Designing a minibinder against a polyketide cyclase/dehydrase

Target sequence: MMRETQSTWQTEHSIETDAAPEVVWAIFREVPSWKSWNSGIETIEVEGPFADGTWFTMKPPGQEAFRSKLVDVRENEGFTDETCVGHLVVRVAHRIERLASGRTRVTYAVDARGPEASEIGPAISADFPEVLASLAALAAEKSS

Starting binder, a helical minibinder of 86 residues: SIEEELKEALKKFLRELAKSNAGINKRAIVINAVQLLRRARGKSEEKKREVKSLIDRLVEILERGGPDAREEIQEVMREIRRVVSA

Computed backbone of the complex, before any changes:
């Protein structure tokens, strides 16, 4: 029997915006509206309050829905979602921080652990720059 | 083994997906693909080979690209789901 190689993979992508952290947070909290700026979502439903331990179900266009769990939800500072498939664990942190300049940095950080994580992580995170650009554009719009 | 072939096919698909410029929700496709391959591990050798053939087709679609790539990938993913769900 061939041993399954466990691996870890981490990366992050960031964007800066003039929008306040509270504006970005409000966008994150409004889960039903995520599909308006993230075209990869057909439907999404949060199974409780936007808080640690709450599950949400995301259905992409033409594909099977999957569930992720909210972890580390911190008002105006971000949240992490966790998706598990067998031994694979994928966490995507969504961080909001105010910079010394007065601008806001939004970071999407992936931590993938388990089988094939070194291929899975890059594939998952490859569209983060585009998703972050869409988020920043919406945040700017809401700040004008 | 077919199991090893499936693993290598998945890796190739993931690498091509990461490089792709198609407007695809890559996170969703990756999660679905991993789930489907997990399900395939419990299937017959013949079904595993069918899944491997379908993954090879996913790679071909990504290598070719074009305006229909997103829909074509979705269709092939649905077929994989049919194979592993029977």
């Amino acid at each position: 029997m061939m041993r399954e190689t466990q691996s870890t993979w981490q990366t992050e992508h960031s964007i800066e915006t003039d929008a306040a952290p509270e504006v970005v947070w409000a966008i994150f909290r409004e889960v039903p509206s995520w599909k308006s700026w993230n075209s990869g979502i057909e439907t999404i439903e949060v199974e409780g309050p936007f808080a640690d331990g709450t599950w949400f179900t995301m259905k992409p266009p033409g594909q099977e829905a999957f569930r992720s769990k909210l972890v580390d939800v911190r008002e105006n500072e971000g949240f992490t979602d966790e998706t598990c498939v067998g031994h694979l664990v994928v966490r995507v942190a969504h961080r909001i921080e105010r910079l010394a300049s007065g601008r806001t940095r939004v970071t999407y950080a992936v931590d993938a652990r388990g089988p094939e994580a070194s291929e899975i992580g890059p594939a998952i995170s490859a569209d983060f720059p585009e998703v972050l650009a869409s988020l920043a554009a919406l945040a700017a719009e809401k700040s004008s | 083994s077919i199991e090893e072939e499936l693993k290598e096919a998945l890796k190739k698909f993931l690498r091509e997906l990461a490089k792709s410029n198609a407007g695809i929700n890559k996170r969703a496709i990756v999660i679905n693909a991993v789930q489907l391959l997990r399900r395939a591990r419990g299937k017959s050798e013949e079904k595993k080979r069918e899944v491997k053939s379908l993954i090879d087709r996913l790679v071909e679609i990504l290598e070719r690209g074009g305006p229909d790539a997103r829909e074509e990938i979705q269709e092939v993913m649905r077929e994989i789901r049919r194979v592993v769900s029977a």

The site included a target helix running through Glu119, Ile120, Ala123, Ile124 and Asp127, strands bearing Phe66, Asp81, Thr83, Val85 and Leu88, and a loop from Pro60 to Glu64. The binder's second helix lay against all three, its first flanked the target helix, and its fourth reached the loop. All structures and binding effects here, however plausible, were computed and not measured.

The first mutant combined Gln35→Leu and Arg81→His. Binder Gln35, in the second helix, had touched target Val85, and Arg81, in the fourth, target Glu64. In this variant, predicted binding was weaker than in the starting design. Leu35 still met Val85, but His81 only grazed Glu64, and binder Gln74 and Met77 lost contacts with the target loop. Loosening there may have mattered, though neither edit was tested alone.

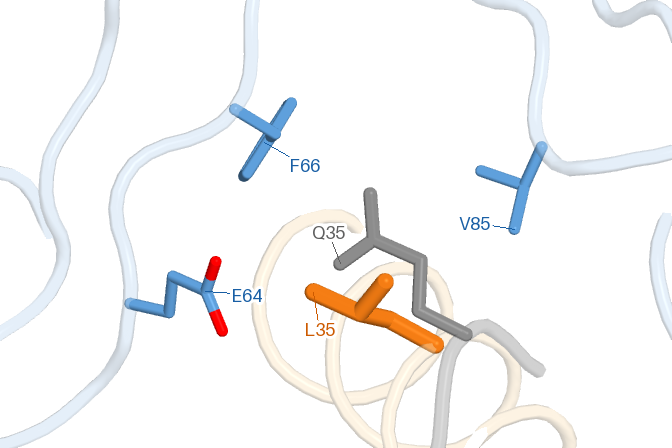
Gln35→Leu near target Glu64, Phe66 and Val85, with the old side chain gray, the new one orange and target residues blue. Dashes in these pictures mark polar contacts in a single prediction; the text goes by what most predictions agree on, which may be fewer bonds.

Val30→Trp replaced a second-helix residue that rested against target Ile120, Ala123 and Ile124. Predicted affinity showed no real departure from the starting design. The indole reached target Leu88 and Val90 and hydrogen-bonded to the Ile120 backbone, while binder Leu14 and Val34 lost some packing. This greasy patch apparently accommodated a larger side chain without rewarding it.

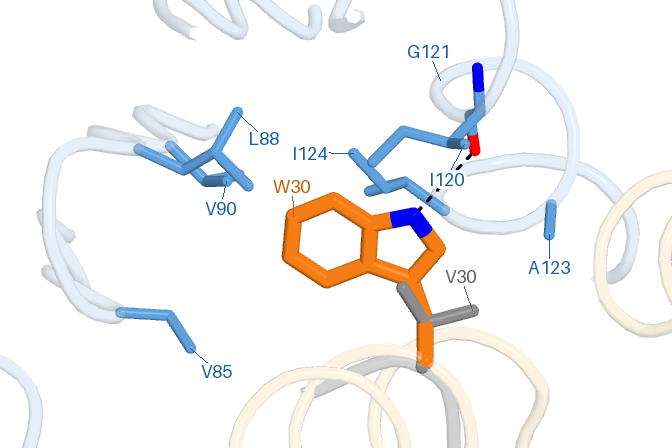
Val30→Trp among target Leu88, Val90, Ile120, Ala123 and Ile124.

Ile29→Leu and Met77→Leu changed residues in the second and fourth helices that both touched target Gln63. Together they presumably left binding on par with the starting design. Leu77 kept its contact and Leu29 only brushed Gln63, a modest change for swaps that preserved hydrophobic character.

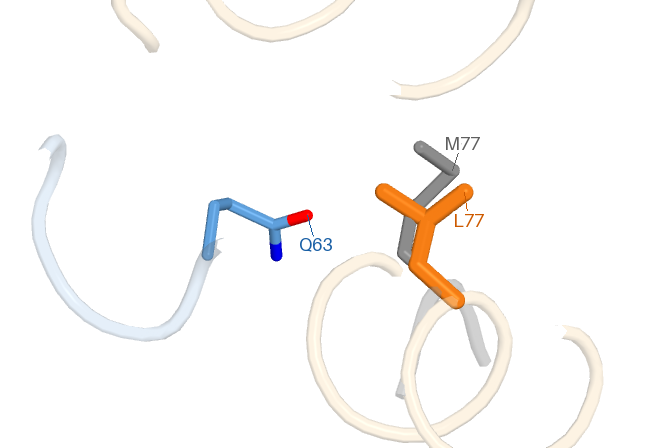
Met77→Leu beside target Gln63.

Lys11→Arg altered a first-helix residue lying against target Glu116 and Glu119. Per the model, it probably did not alter affinity. Arginine kept both contacts and formed a salt bridge with Glu116, but such pairs often gain little where water competes for the charges.

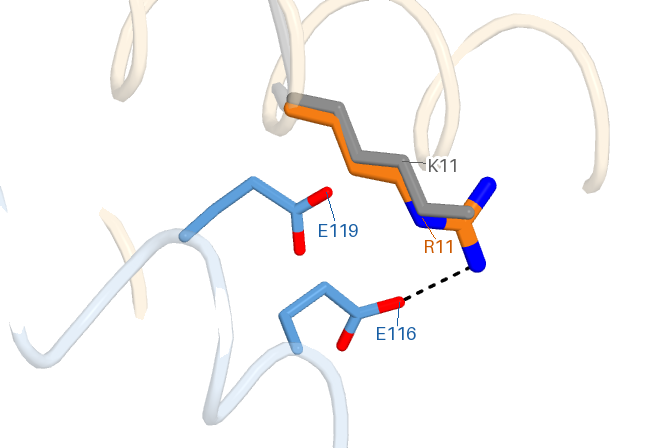
Lys11→Arg beside target Glu116 and Glu119.

Gln74→Val replaced a fourth-helix amide that hydrogen-bonded to the backbone of target Pro61. The binder bearing it was predicted to engage the target about as tightly as the starting design. Valine cannot make that bond and leaned on target Gly62 instead, suggesting that the bond was dispensable.

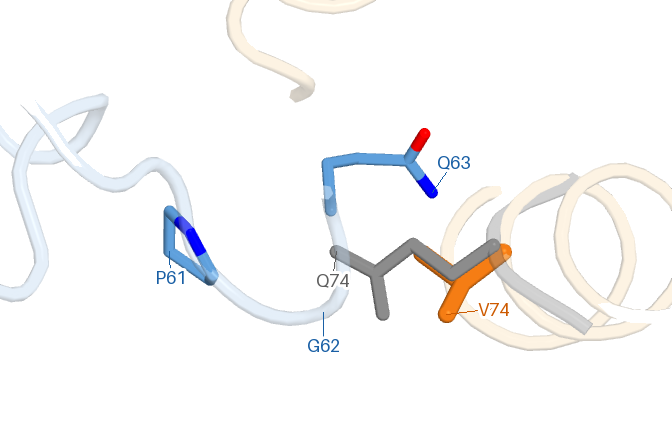
Gln74→Val near target Pro61, Gly62 and Gln63.

Gln74→Met put a long, flexible, nonpolar side chain in place of the same hydrogen-bond donor. In this variant, computed binding was about as strong as in the starting design. Methionine only skimmed target Pro61 and Gln63, so even close packing seemed optional here.

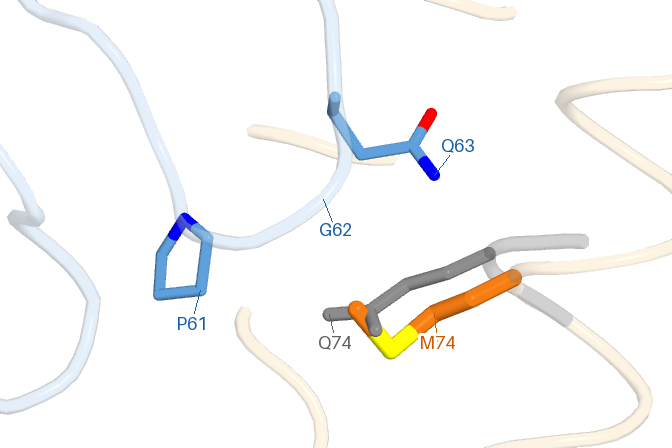
Gln74→Met near target Pro61, Gly62 and Gln63.

Asn25→Tyr changed the loop before the binder's second helix, where asparagine hydrogen-bonded to the backbone of target Gly40. Predicted affinity stayed level with the starting design. Tyrosine gave up the bond but lay against Gly40 and target Met58, perhaps compensating with added packing.

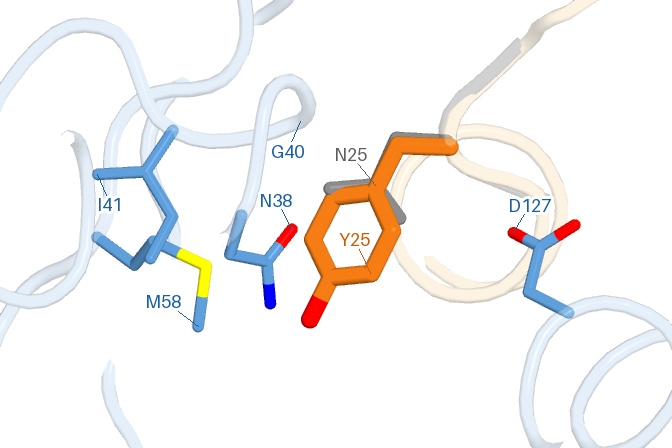
Asn25→Tyr near target Gly40, Met58 and Asp127.

Leu14→Ala shortened a first-helix side chain that touched target Glu119, Ile120 and Ala123. The edit presumably made the binder superior to the starting design, and it was carried forward. Alanine touched only Ile120, and some packing elsewhere was lost, so the contacts did not explain the gain. Possibly a small residue let the two helices sit together more comfortably.

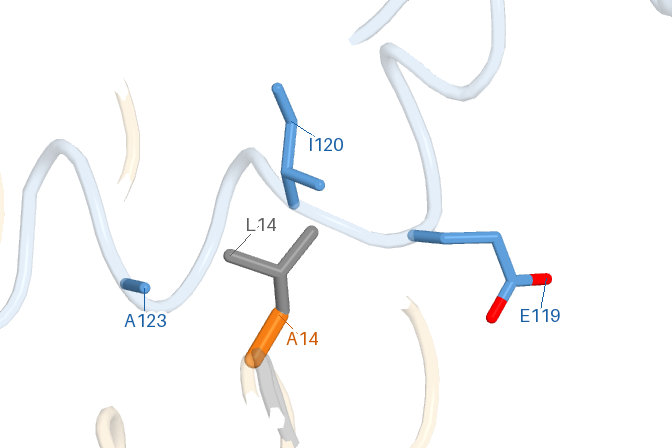
Leu14→Ala facing target Glu119, Ile120 and Ala123.

On the Ala14 background, Gln74→Thr replaced a glutamine that bonded to the target's Pro61 backbone and touched Gly62. Per the model, affinity probably matched that of the best design so far. Threonine kept only the Gly62 contact, again suggesting a permissive position.

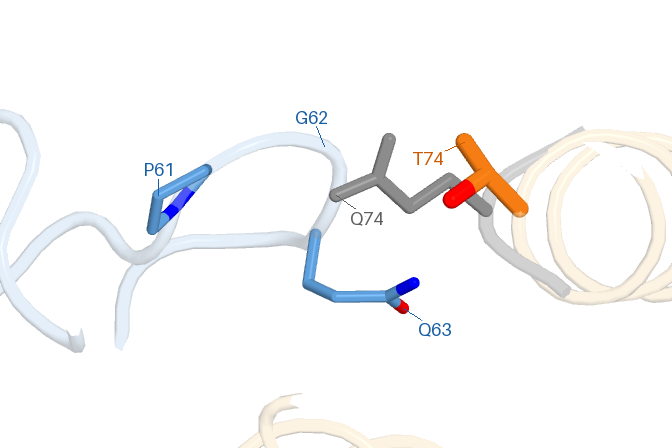
Gln74→Thr near target Pro61, Gly62 and Gln63.

Arg64→Ala removed a charge from the binder's third helix, at a position with no lasting target contact. This binder was expected to engage the target as tightly as the best design so far. Alanine also stayed clear of the target, which probably explained the indifference.

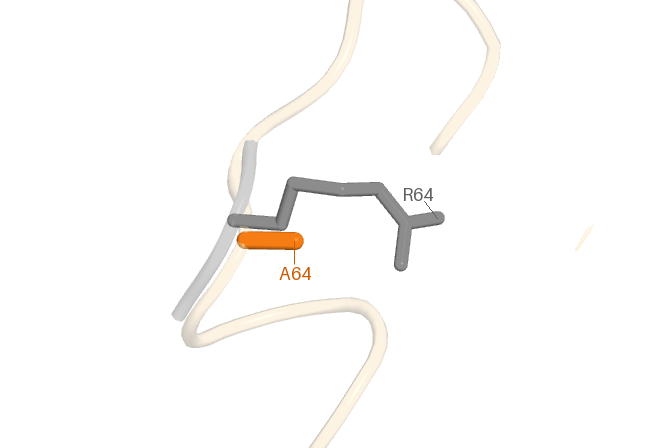
Arg64→Ala on the binder, with no target residue close enough to be drawn.

Lys11→Glu reversed the charge of a residue that now lay against target Glu119. In this variant, predicted binding was about as strong as in the best design so far. Glu11 sat close to the like charge of Glu119, while binder Ile31 and Val34 gained packing. Either those gains offset the repulsion or, as the arginine result also suggested, charge mattered little here.

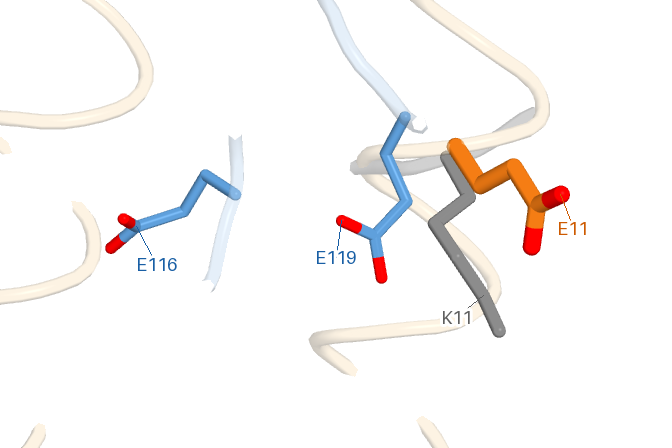
Lys11→Glu beside target Glu116 and Glu119.

Val30→Asn introduced a polar amide where valine touched target Ile120 and Ala123. Predicted affinity showed a large decline from the best design so far. Asparagine touched Ala123 and hydrogen-bonded to the Ile120 backbone. Tryptophan had made such a bond too, but with ample nonpolar surface. The likely cost was stripping water from an amide in a hydrophobic patch, which the bond could not repay.

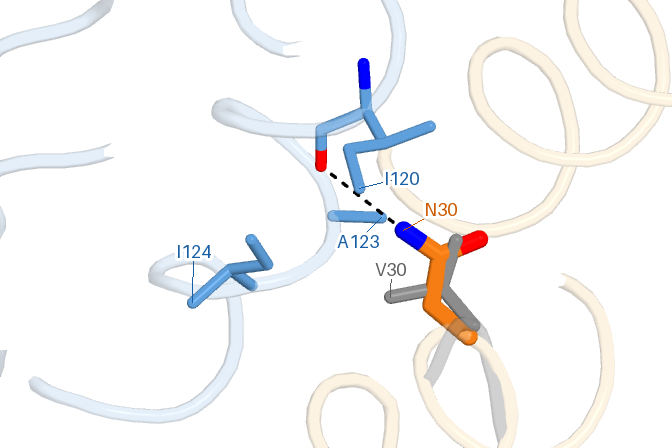
Val30→Asn facing target Ile120, Ala123 and Ile124.

Lys7→Arg and Arg27→Lys came together. Lys7, in the first helix, had only grazed target Arg3, Glu4 and Glu116; Arg27, in the second, formed a salt bridge with target Asp81 and touched Ile124 and Phe128. The pair presumably made the binder superior to the best design so far, and both edits were carried forward with Ala14. Arg7 settled against Glu4, and Lys27 kept Asp81 and Ile124 but left Phe128. Binder Lys11 gained a salt bridge with target Glu116, and binder Ile31 regained target Thr83. Arginine's reach or lysine's slimmer tip may have helped, but their effects could not be separated.

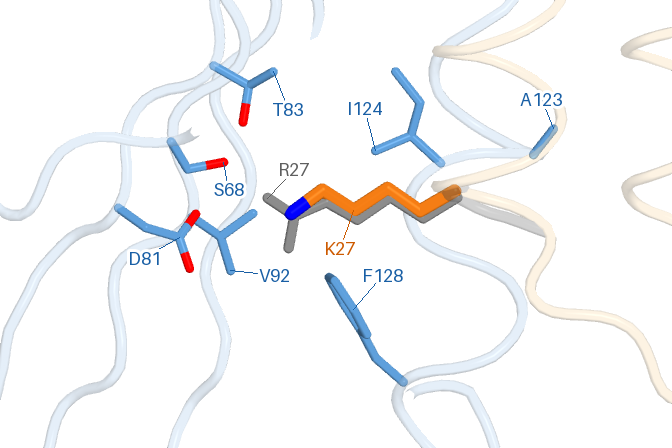
Arg27→Lys near target Asp81, Thr83, Ile124 and Phe128.

Ala18→Pro changed a first-helix residue resting against target Pro122 and Ala123. Per the model, it probably did not alter affinity relative to the best design so far. Proline also reached target Ala126, and binder Lys26 formed a salt bridge with target Asp127. Packing lost by binder Leu10 and Val30, or proline's strain on a helix, may have cancelled these gains.

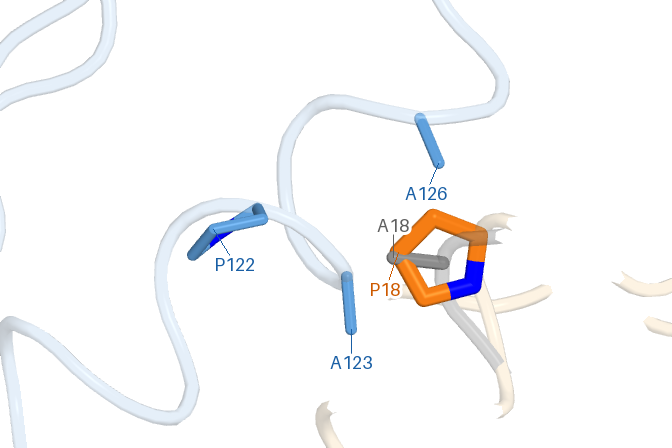
Ala18→Pro facing target Pro122, Ala123 and Ala126.

Leu10→Phe enlarged a first-helix residue touching target Ile120. The resulting binder was predicted to engage the target about as tightly as the best design so far. The ring met the same isoleucine, so either hydrophobic side chain seemed adequate.

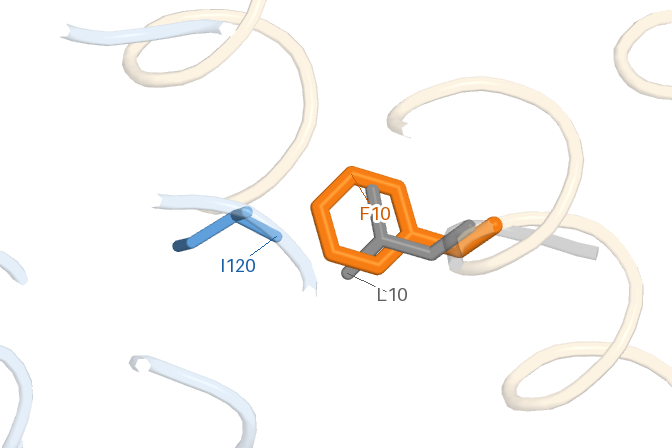
Leu10→Phe beside target Ile120.

Ala14→Ile put a branched side chain where alanine touched target Ile120. In this variant, predicted binding was weaker than in the best design so far. Isoleucine still met Ile120, but binder Leu10 lost its contact with that residue. Together with the leucine comparison, this suggested that bulk at position 14 crowded the helices.

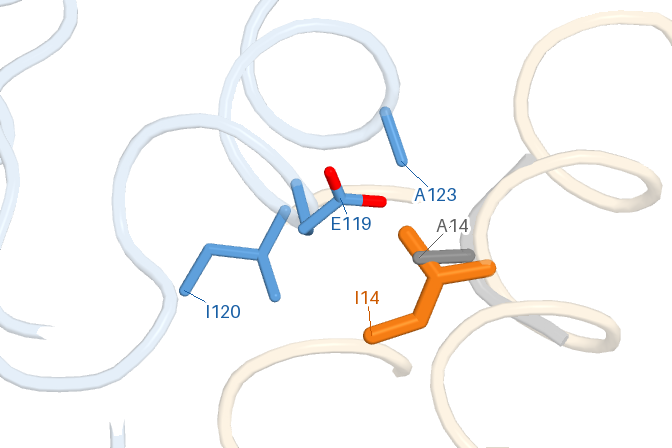
Ala14→Ile facing target Glu119, Ile120 and Ala123.

Asn25→Asp swapped the amide bonded to the target's Gly40 backbone for a carboxylate of similar shape. Predicted affinity declined from the best design so far. Aspartate lost the hydrogen bond and sat near target Asp127, and several contacts elsewhere lapsed. Since tyrosine had shed the same bond without penalty, charge repulsion with no compensating packing was the likelier cause.

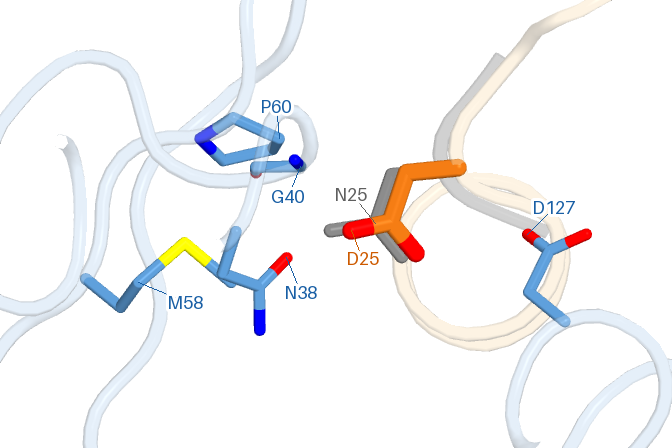
Asn25→Asp near target Gly40, Met58 and Asp127.

Ala18→Ile and Gln74→Met were combined. Alanine had touched target Pro122 and Ala123, while glutamine had engaged target Pro61 and Gly62. The pair presumably left binding on par with the best design so far. Ile18 kept the same partners and Met74 lay against target Gly62 and Gln63, consistent with the tolerance already seen at both positions.

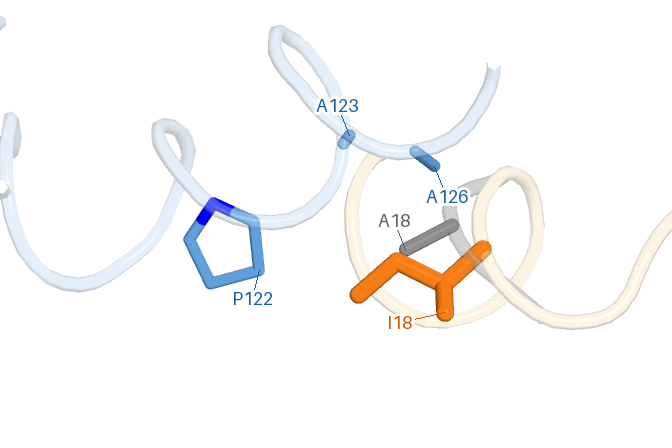
Ala18→Ile facing target Pro122, Ala123 and Ala126.

Ala14→Phe and Val30→Asn changed two residues that both touched target Ile120, with valine also meeting Ile124. Per the model, the pair probably lowered affinity sharply relative to the best design so far. Phe14 lay against target Glu119 and Ile120, Asn30 met Ile120 and Ala123, and binder Leu10 again lost Ile120. Asn30 alone had caused a large drop earlier, so the share due to Phe14 remained unknown.

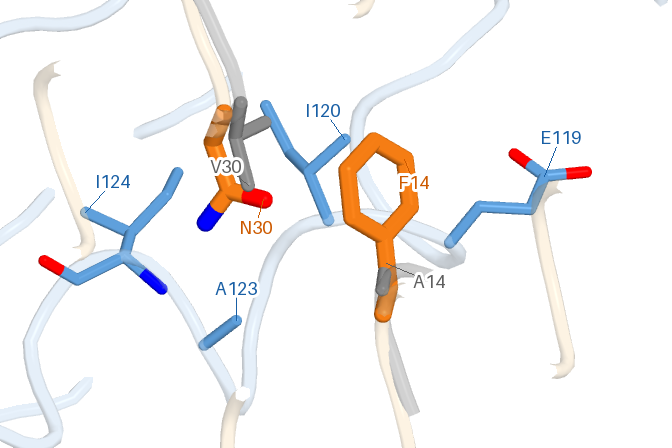
Val30→Asn and Ala14→Phe facing target Glu119, Ile120, Ala123 and Ile124.

The best design overall carried Lys7→Arg, Leu14→Ala and Arg27→Lys. It was predicted to bind far better than the start, and its interface was modelled with confidence.

Final binder: SIEEELREALKKFARELAKSNAGINKKAIVINAVQLLRRARGKSEEKKREVKSLIDRLVEILERGGPDAREEIQEVMREIRRVVSA

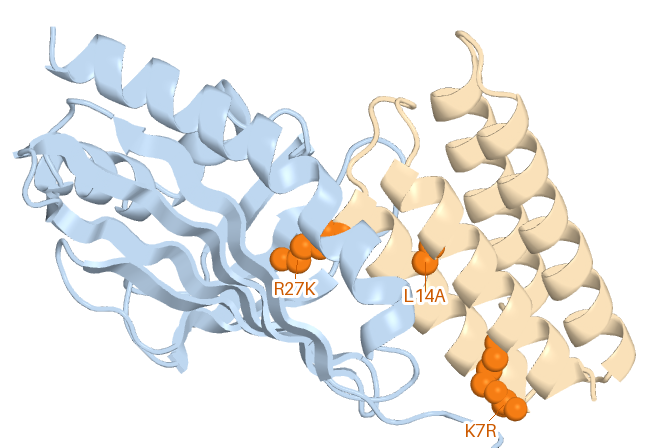
The final complex, with the target pale blue, the binder pale orange and side chains that differ from the start as orange spheres.

The predictions favored a snug hydrophobic fit around target Ile120. Binder position 30 needed a largely nonpolar side chain, valine or tryptophan, position 14 did best with alanine, and position 10 accepted leucine or phenylalanine. Binder Ala28, Ile31 and Val34 extended the modelled packing over target Pro60, Phe66, Val85 and Leu88, though their own preferences went untested.

Around this core, the favored design placed positive side chains by the target's acids: Lys27 by Asp81, Arg7 and Arg41 by Glu4, Arg15 by Glu119 and Arg39 by Glu64. Arg7 and Lys27 were supported only as a pair. Binder positions 11, 18 and 74 tolerated varied chemistry, and new contacts did not by themselves mean tighter predicted binding. The predictions argued against a small polar amide at position 30, bulk at position 14, a negative charge at position 25 near target Asp127, and the combination of binder Leu35 with His81.